Target, a bacterial DUF3224 domain-containing protein: MMTRKSAFKITHWEEQDNEQWAGGKLTRTLATKEFTGELEGTAALEAIMLRLPGDDGVMSYVGVERIQCAIDGREGTFILTHHAEARRDERQATWKILPGSGTGGLTGIHGSGSITPDHDFILTYAFDEQ

Starting nanobody (VHH): QVQLQESGGGLVQAGGSLRLSCKASGIIVIINEMTWYRQAPGKERELVALIFGKDYTYTVDSVKGRFTISRDNVQNTVYLEMNNLKPEDTAVYYCNALDLPPFTGYWGQGTQVTVSS

The two are predicted to dock like this:
Amino acid sequence: MMTRKSAFKITHWEEQDNEQWAGGKLTRTLATKEFTGELEGTAALEAIMLRLPGDDGVMSYVGVERIQCAIDGREGTFILTHHAEARRDERQATWKILPGSGTGGLTGIHGSGSITPDHDFILTYAFDEQ
Amino acid sequence: QVQLQESGGGLVQAGGSLRLSCKASGIIVIINEMTWYRQAPGKERELVALIFGKDYTYTVDSVKGRFTISRDNVQNTVYLEMNNLKPEDTAVYYCNALDLPPFTGYWGQGTQVTVSS
Repeated sequence: MMTRKSAFKITHWEEQDNEQWAGGKLTRTLATKEFTGELEGTAALEAIMLRLPGDDGVMSYVGVERIQCAIDGREGTFILTHHAEARRDERQATWKILPGSGTGGLTGIHGSGSITPDHDFILTYAFDEQ
Repeated sequence: QVQLQESGGGLVQAGGSLRLSCKASGIIVIINEMTWYRQAPGKERELVALIFGKDYTYTVDSVKGRFTISRDNVQNTVYLEMNNLKPEDTAVYYCNALDLPPFTGYWGQGTQVTVSS
């Protein structure tokens, strides 16, 4: 597995339709990103955000992010799926490269992603043997 | 890195009002939840109010109706409007920001609120 680091910035963040009821708040969120560094490119994320009520209410989101990039001399796209939950001091997040989603020079890509506390994007990836 | 700066604290007579501000600055981030906490001398830090996203709010019962949390449209500054202040509201008030993703939490250094009788 190879590990690559990139800086990024959010270029657009929009809360769309939301629903608020006694059980919390759900929102649809659209975001776009620009990456610079070892991965260079752009991304579009569509997510559904949840906040349960109260001081220790769960926050959670699921999302699908299309990344278009150049990395290690290869160009193409892939899908990164997001799932995260936060409760008080507990945080769990999983960002996975969706197997089969790679295009062009990224065909066969698999692995995972993360964001550091300094907001750097870390991609850990390999290619299928076929 | 995210940096948080609280302001607006001070000395006020009981029944008075203050407005606290918490400004987030630093690296370009999206802060999804902002929370005000307070800590009175000899007590543990307690939650006061939070705002999630642009308009979902929660306020604890002890200050409900007196304190209001709000956020400006650019989501870089969060306010705590404190009305009808009581001596038991005397505390250091801290803001906490929870960024998404990866849900990294940040704390400000605090601002003193003192309510005299």

The site lies mostly on the target's strands. The nanobody's CDR1 meets target I10, W13 and H119, CDR2 lies against target K25 and R51, and CDR3 covers a largely hydrophobic patch around target M59, Y61 and W95. Numbering is sequential along each chain, not by an antibody scheme, and residues belong to the nanobody unless marked as the target's. All structures and binding effects are computed, and none of these nanobodies has been made or assayed.

## Variant 1

With D55W, D99M and Y106E, the nanobody is predicted to bind far worse than the starting design. The changes remove CDR2's salt bridge to target K25 and the CDR3 side chains that hydrogen-bond to target H119 and the backbone of target P117. No reliable pose emerges, so the cost cannot be apportioned.

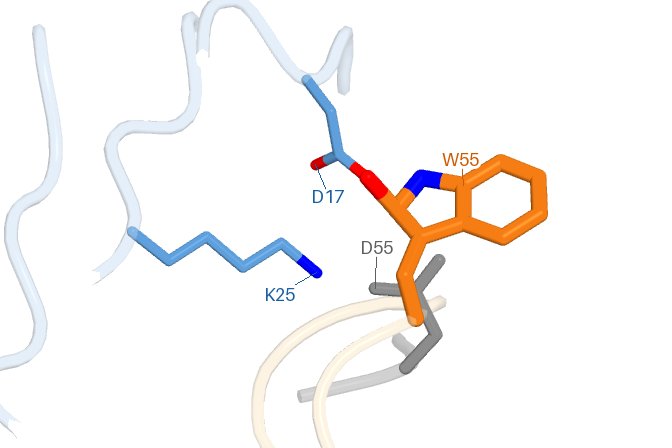
D55W beside target D17 and K25, with the old side chain gray, the new one orange and target residues blue. The close-ups each come from a single predicted structure, whose polar contacts are dashed; a bond that most other predictions lack is treated as absent in the text.

## Variant 2

L50D, L98Y and T104W together rank lower. In the parent sequence, L50 in CDR2 rests against target R51, while in CDR3 L98 touches target M59 and T104 grazes target R91 and P117. Aspartate could in principle pair with the arginine, but the variant's placement is too uncertain to show this.

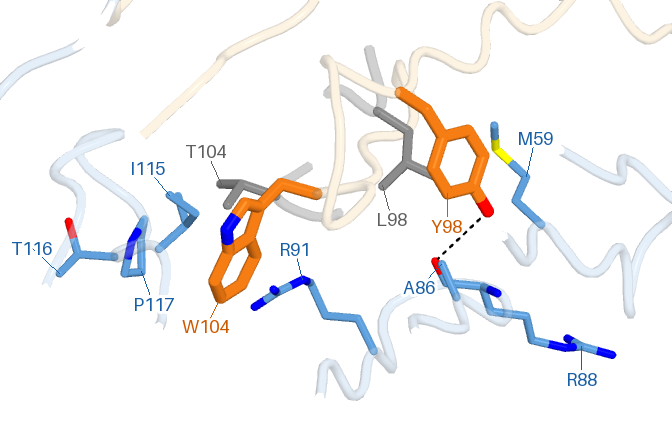
T104W and L98Y among target M59, R91 and P117.

## Variant 3

The predicted effect of V29L, P102L and T104S is negative. V29 in CDR1 leans on target H119, and P102 in CDR3 sits against target W95 and I115. Both positions stay hydrophobic, and without a dependable pose the contacts do not explain the loss.

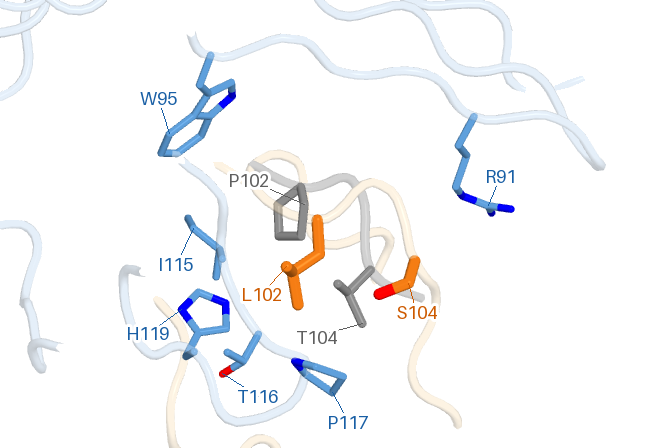
P102L and T104S near target R91, W95 and I115.

## Variant 4

D55I and Y56F, neighbours in CDR2, bring a large predicted loss. Isoleucine cannot form the salt bridge with target K25, and phenylalanine strips the hydroxyl from a ring lying against target Q20, K25 and R51. This polar surface may suit the greasier pair poorly, though the complex is not modelled reliably.

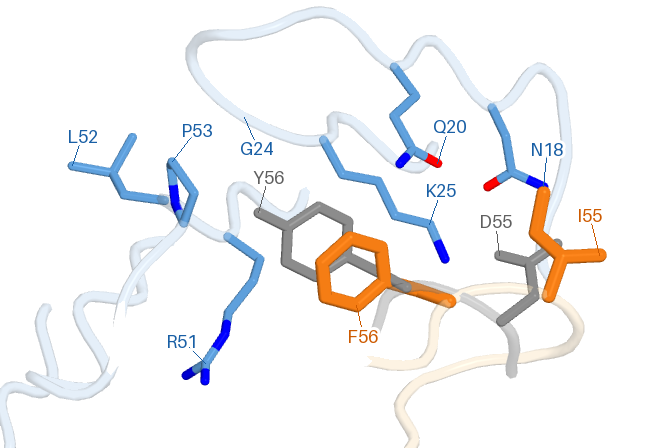
Y56F and D55I beside target Q20, K25 and R51.

## Variant 5

Combining I27Y with L50Q is expected to reduce affinity. I27 in CDR1 only brushes target D118, whereas L50 offers a nonpolar surface to target R51. The new pose is uncertain, but a polar residue at 50 has again accompanied a loss.

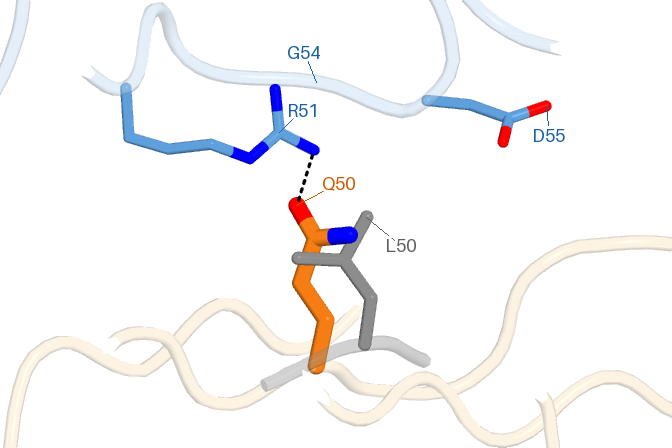
L50Q near target R51, G54 and D55.

## Variant 6

F52E with K54R, both in CDR2, ranks far lower and yields no trustworthy pose. K54 bonds to target E15 through its backbone, which arginine could also do. F52E is the likelier culprit, since it replaces a ring lying on target L50, R51 and M59 with a charge.

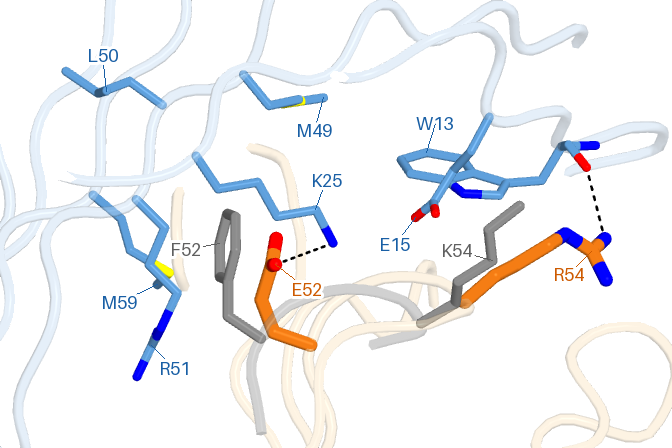
F52E and K54R with target E15, L50, R51 and M59.

## Variant 7

L50F with F52Y is predicted to bind better, and the pair becomes part of the parent sequence. F50 keeps leucine's contact with target R51, while Y52 stays on target R51 and M59 but leaves target L50. Aromatic faces stack well against arginine, which may explain the gain, although neither change is tested alone.

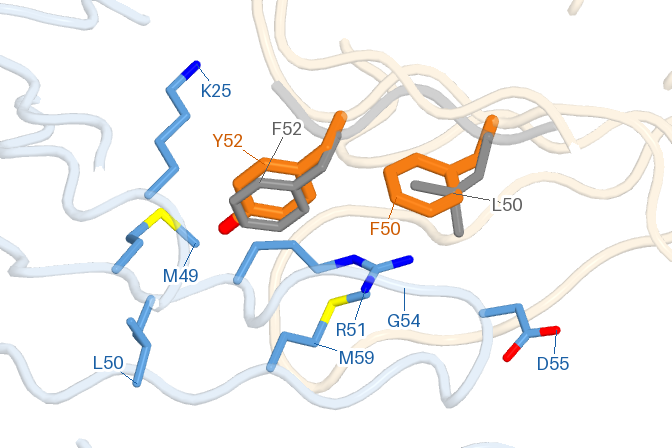
F52Y and L50F around target R51 and M59.

## Variant 8

I31G, D99T and P102G give a large predicted gain, and all are carried forward. G102 exchanges proline's packing against target W95 and I115 for a backbone hydrogen bond to target Y61. T99 only skims target H119, so aspartate's hydrogen bond there appears dispensable. G31 in CDR1 lightly touches target W13, where isoleucine had no steady partner.

Nearby, I27 now reaches target H119, I28 reaches target I10, and L98 shifts from target M59 to target R91. The glycines may let both loops settle differently, but the credit belongs to the set.

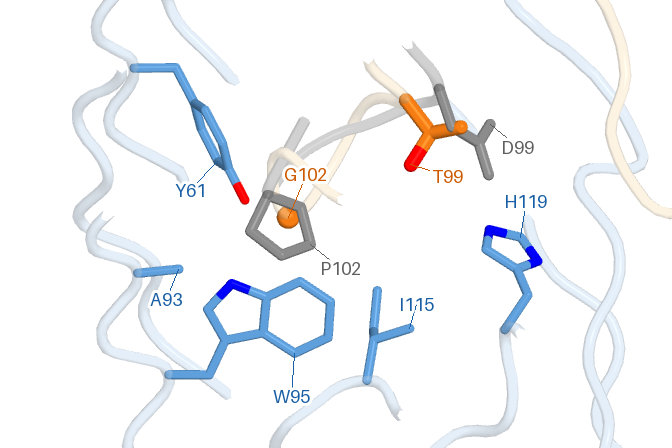
P102G and D99T near target Y61, W95 and H119.

## Variant 9

Adding G53K and P101M is expected to enhance affinity, and this variant becomes the parent sequence. G53 in CDR2 scarcely reached the target, whereas lysine lies along target E15, T27 and M49 and hydrogen-bonds to target T27 and T29.

In CDR3, M101 keeps proline's contacts with target K33 and L45 and trades target Y61, H82 and W95 for target I10, W13 and A31. Both longer side chains plausibly fill unused space. The G26 backbone also gains a hydrogen bond to target H119, and L98 regains target M59.

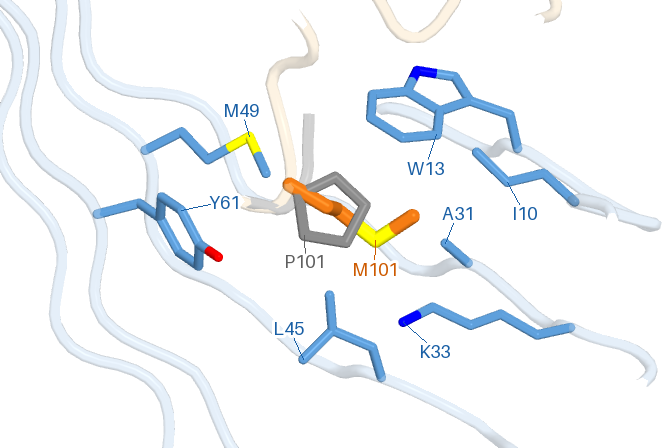
P101M among target I10, W13, A31, K33 and L45.

## Variant 10

G31I, a reversion, paired with Y56W ranks below the parent sequence. I31 loses glycine's light touch on target W13. W56 keeps target K25 and R51 and adds target G24 and P53, but lacks tyrosine's hydrogen bond to the backbone of target G54.

K53 gains a salt bridge to target E15, yet its hydrogen bond to target T27 disappears, as does G26's to target H119. The broader ring apparently does not make up for these losses.

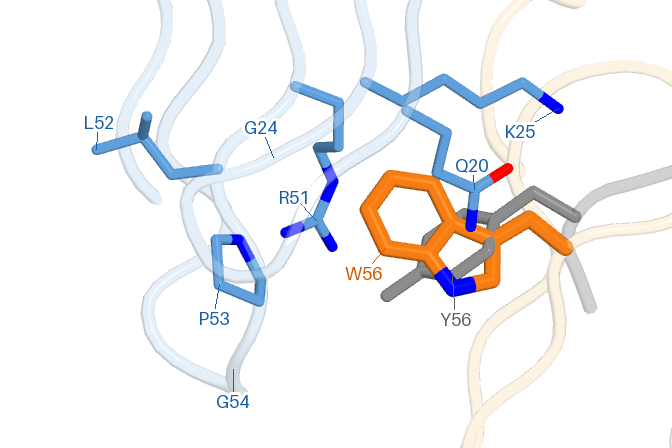
Y56W beside target K25, R51, P53 and G54.

## Variant 11

A large predicted loss follows E33Y and Y56R. E33 in CDR1 forms a salt bridge with target R51 and touches target M59. Tyrosine removes that charge, while R56 adds a positive one where Y56 meets target K25 and R51. Repulsion is plausible, but no credible pose is available to confirm it.

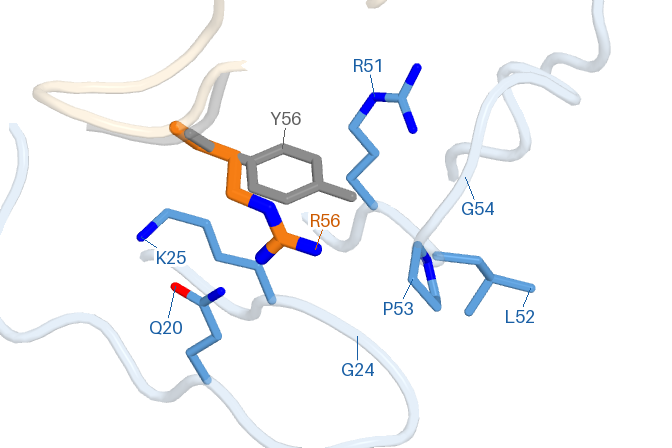
Y56R near target K25 and R51, with the variant superposed on the parent's pose.

## Variant 12

I30T and E33P are predicted to bind far worse. Threonine offers target W13 less hydrophobic surface than isoleucine, and proline cannot pair with target R51 and may distort the end of CDR1. These readings rest on the parent's contacts, since the variant's position is unresolved.

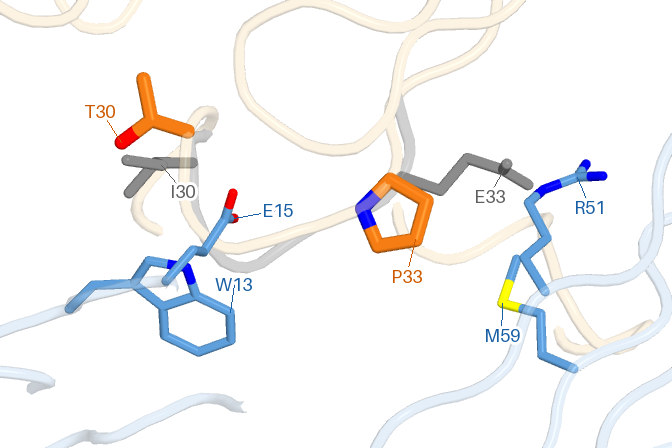
E33P and I30T near target W13, R51 and M59, overlaid on the parent's pose.

## Variant 13

For F50M, D55Y and L100M, the predicted effect is strongly negative. M50 keeps target R51 but loses target G54, and M100 in CDR3 keeps target M49 while moving from target W13 to target M59. Y55 finds no lasting partner in place of the salt bridge to target K25, and Y52 and Y56 also leave that lysine. This suggests that D55 helps hold CDR2 in place.

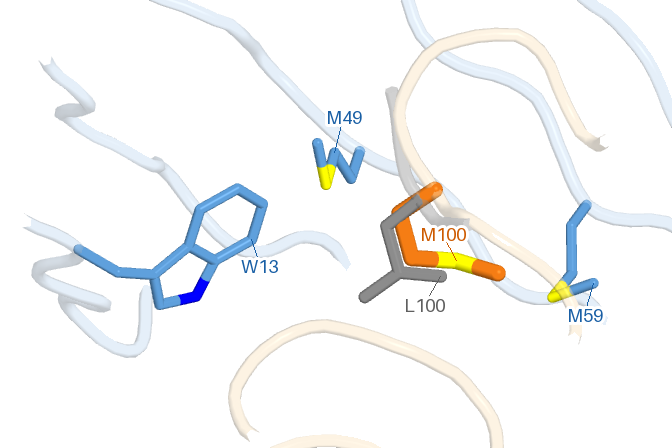
L100M among target W13, M49 and M59.

## Variant 14

K53L together with F103W ranks far lower. L53 touches target W13, E15 and T27 but cannot make lysine's hydrogen bonds to the target threonines. W103 occupies much the same CDR3 site as phenylalanine, gaining target A93 and losing target E85. Meanwhile L100 leaves target W13 and M101 slips from target I10 toward target M49 and Y61. Lost polar bonds or a loop displaced by the larger ring could be responsible.

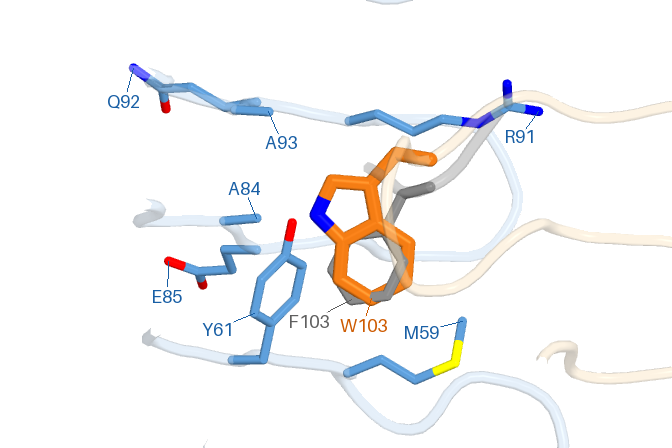
F103W against target M59, Y61, A84, R91 and A93.

## Variant 15

I27H, E33Q and F50E are expected to reduce affinity sharply. They replace the isoleucine against target H119, neutralize the salt-bridge partner of target R51, and remove the ring beside target R51 and G54. The pose is unreliable, but a carboxylate at 50 does not appear to substitute for the one at 33.

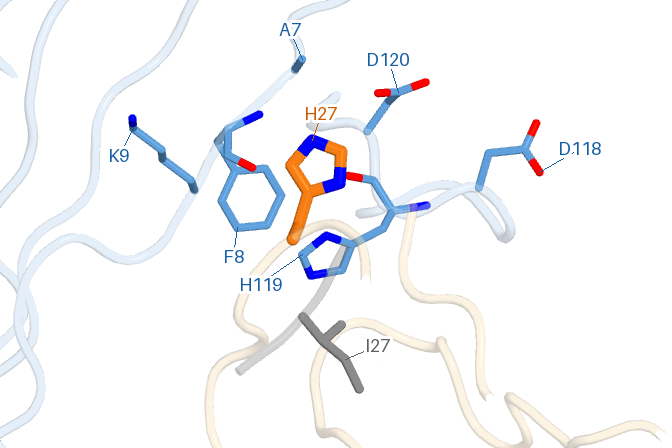
I27H near target D118 and H119, with the variant placed on the parent's pose.

## The resulting design

Variant 9 is the best overall, ranking far above the start with a confidently predicted interface. It carries I31G, L50F, F52Y, G53K, D99T, P101M and P102G.

Final sequence: QVQLQESGGGLVQAGGSLRLSCKASGIIVIGNEMTWYRQAPGKERELVAFIYKKDYTYTVDSVKGRFTISRDNVQNTVYLEMNNLKPEDTAVYYCNALTLMGFTGYWGQGTQVTVSS

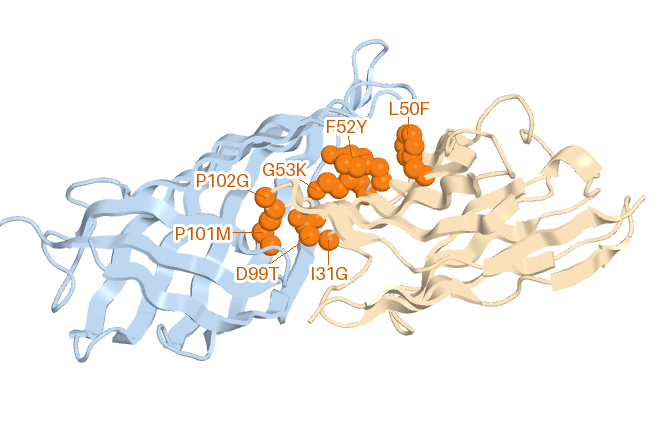
The final complex, with the target pale blue, the nanobody pale orange and side chains that differ from the start as orange spheres.

## What the target wants

The predictions favor acidic partners for the target's positive charges, E33 for target R51 and D55 for target K25, with aromatic F50, Y52 and Y56 gathered around the arginine. Position 53 suits a long hydrogen-bond donor that reaches target T27 and T29.

Hydrophobic side chains carry the rest: I30, L100 and M101 around target W13, and F103 against target M59, Y61 and R91. Glycines at 31 and 102 accompany the largest predicted gain, with the backbone at 102 bonding to target Y61.

The predictions disfavor replacing E33, D55 or Y56, making position 50 polar, putting an acid at 52, and pairing leucine at 53 with tryptophan at 103. Every variant combines changes, so these preferences for single positions remain inferences.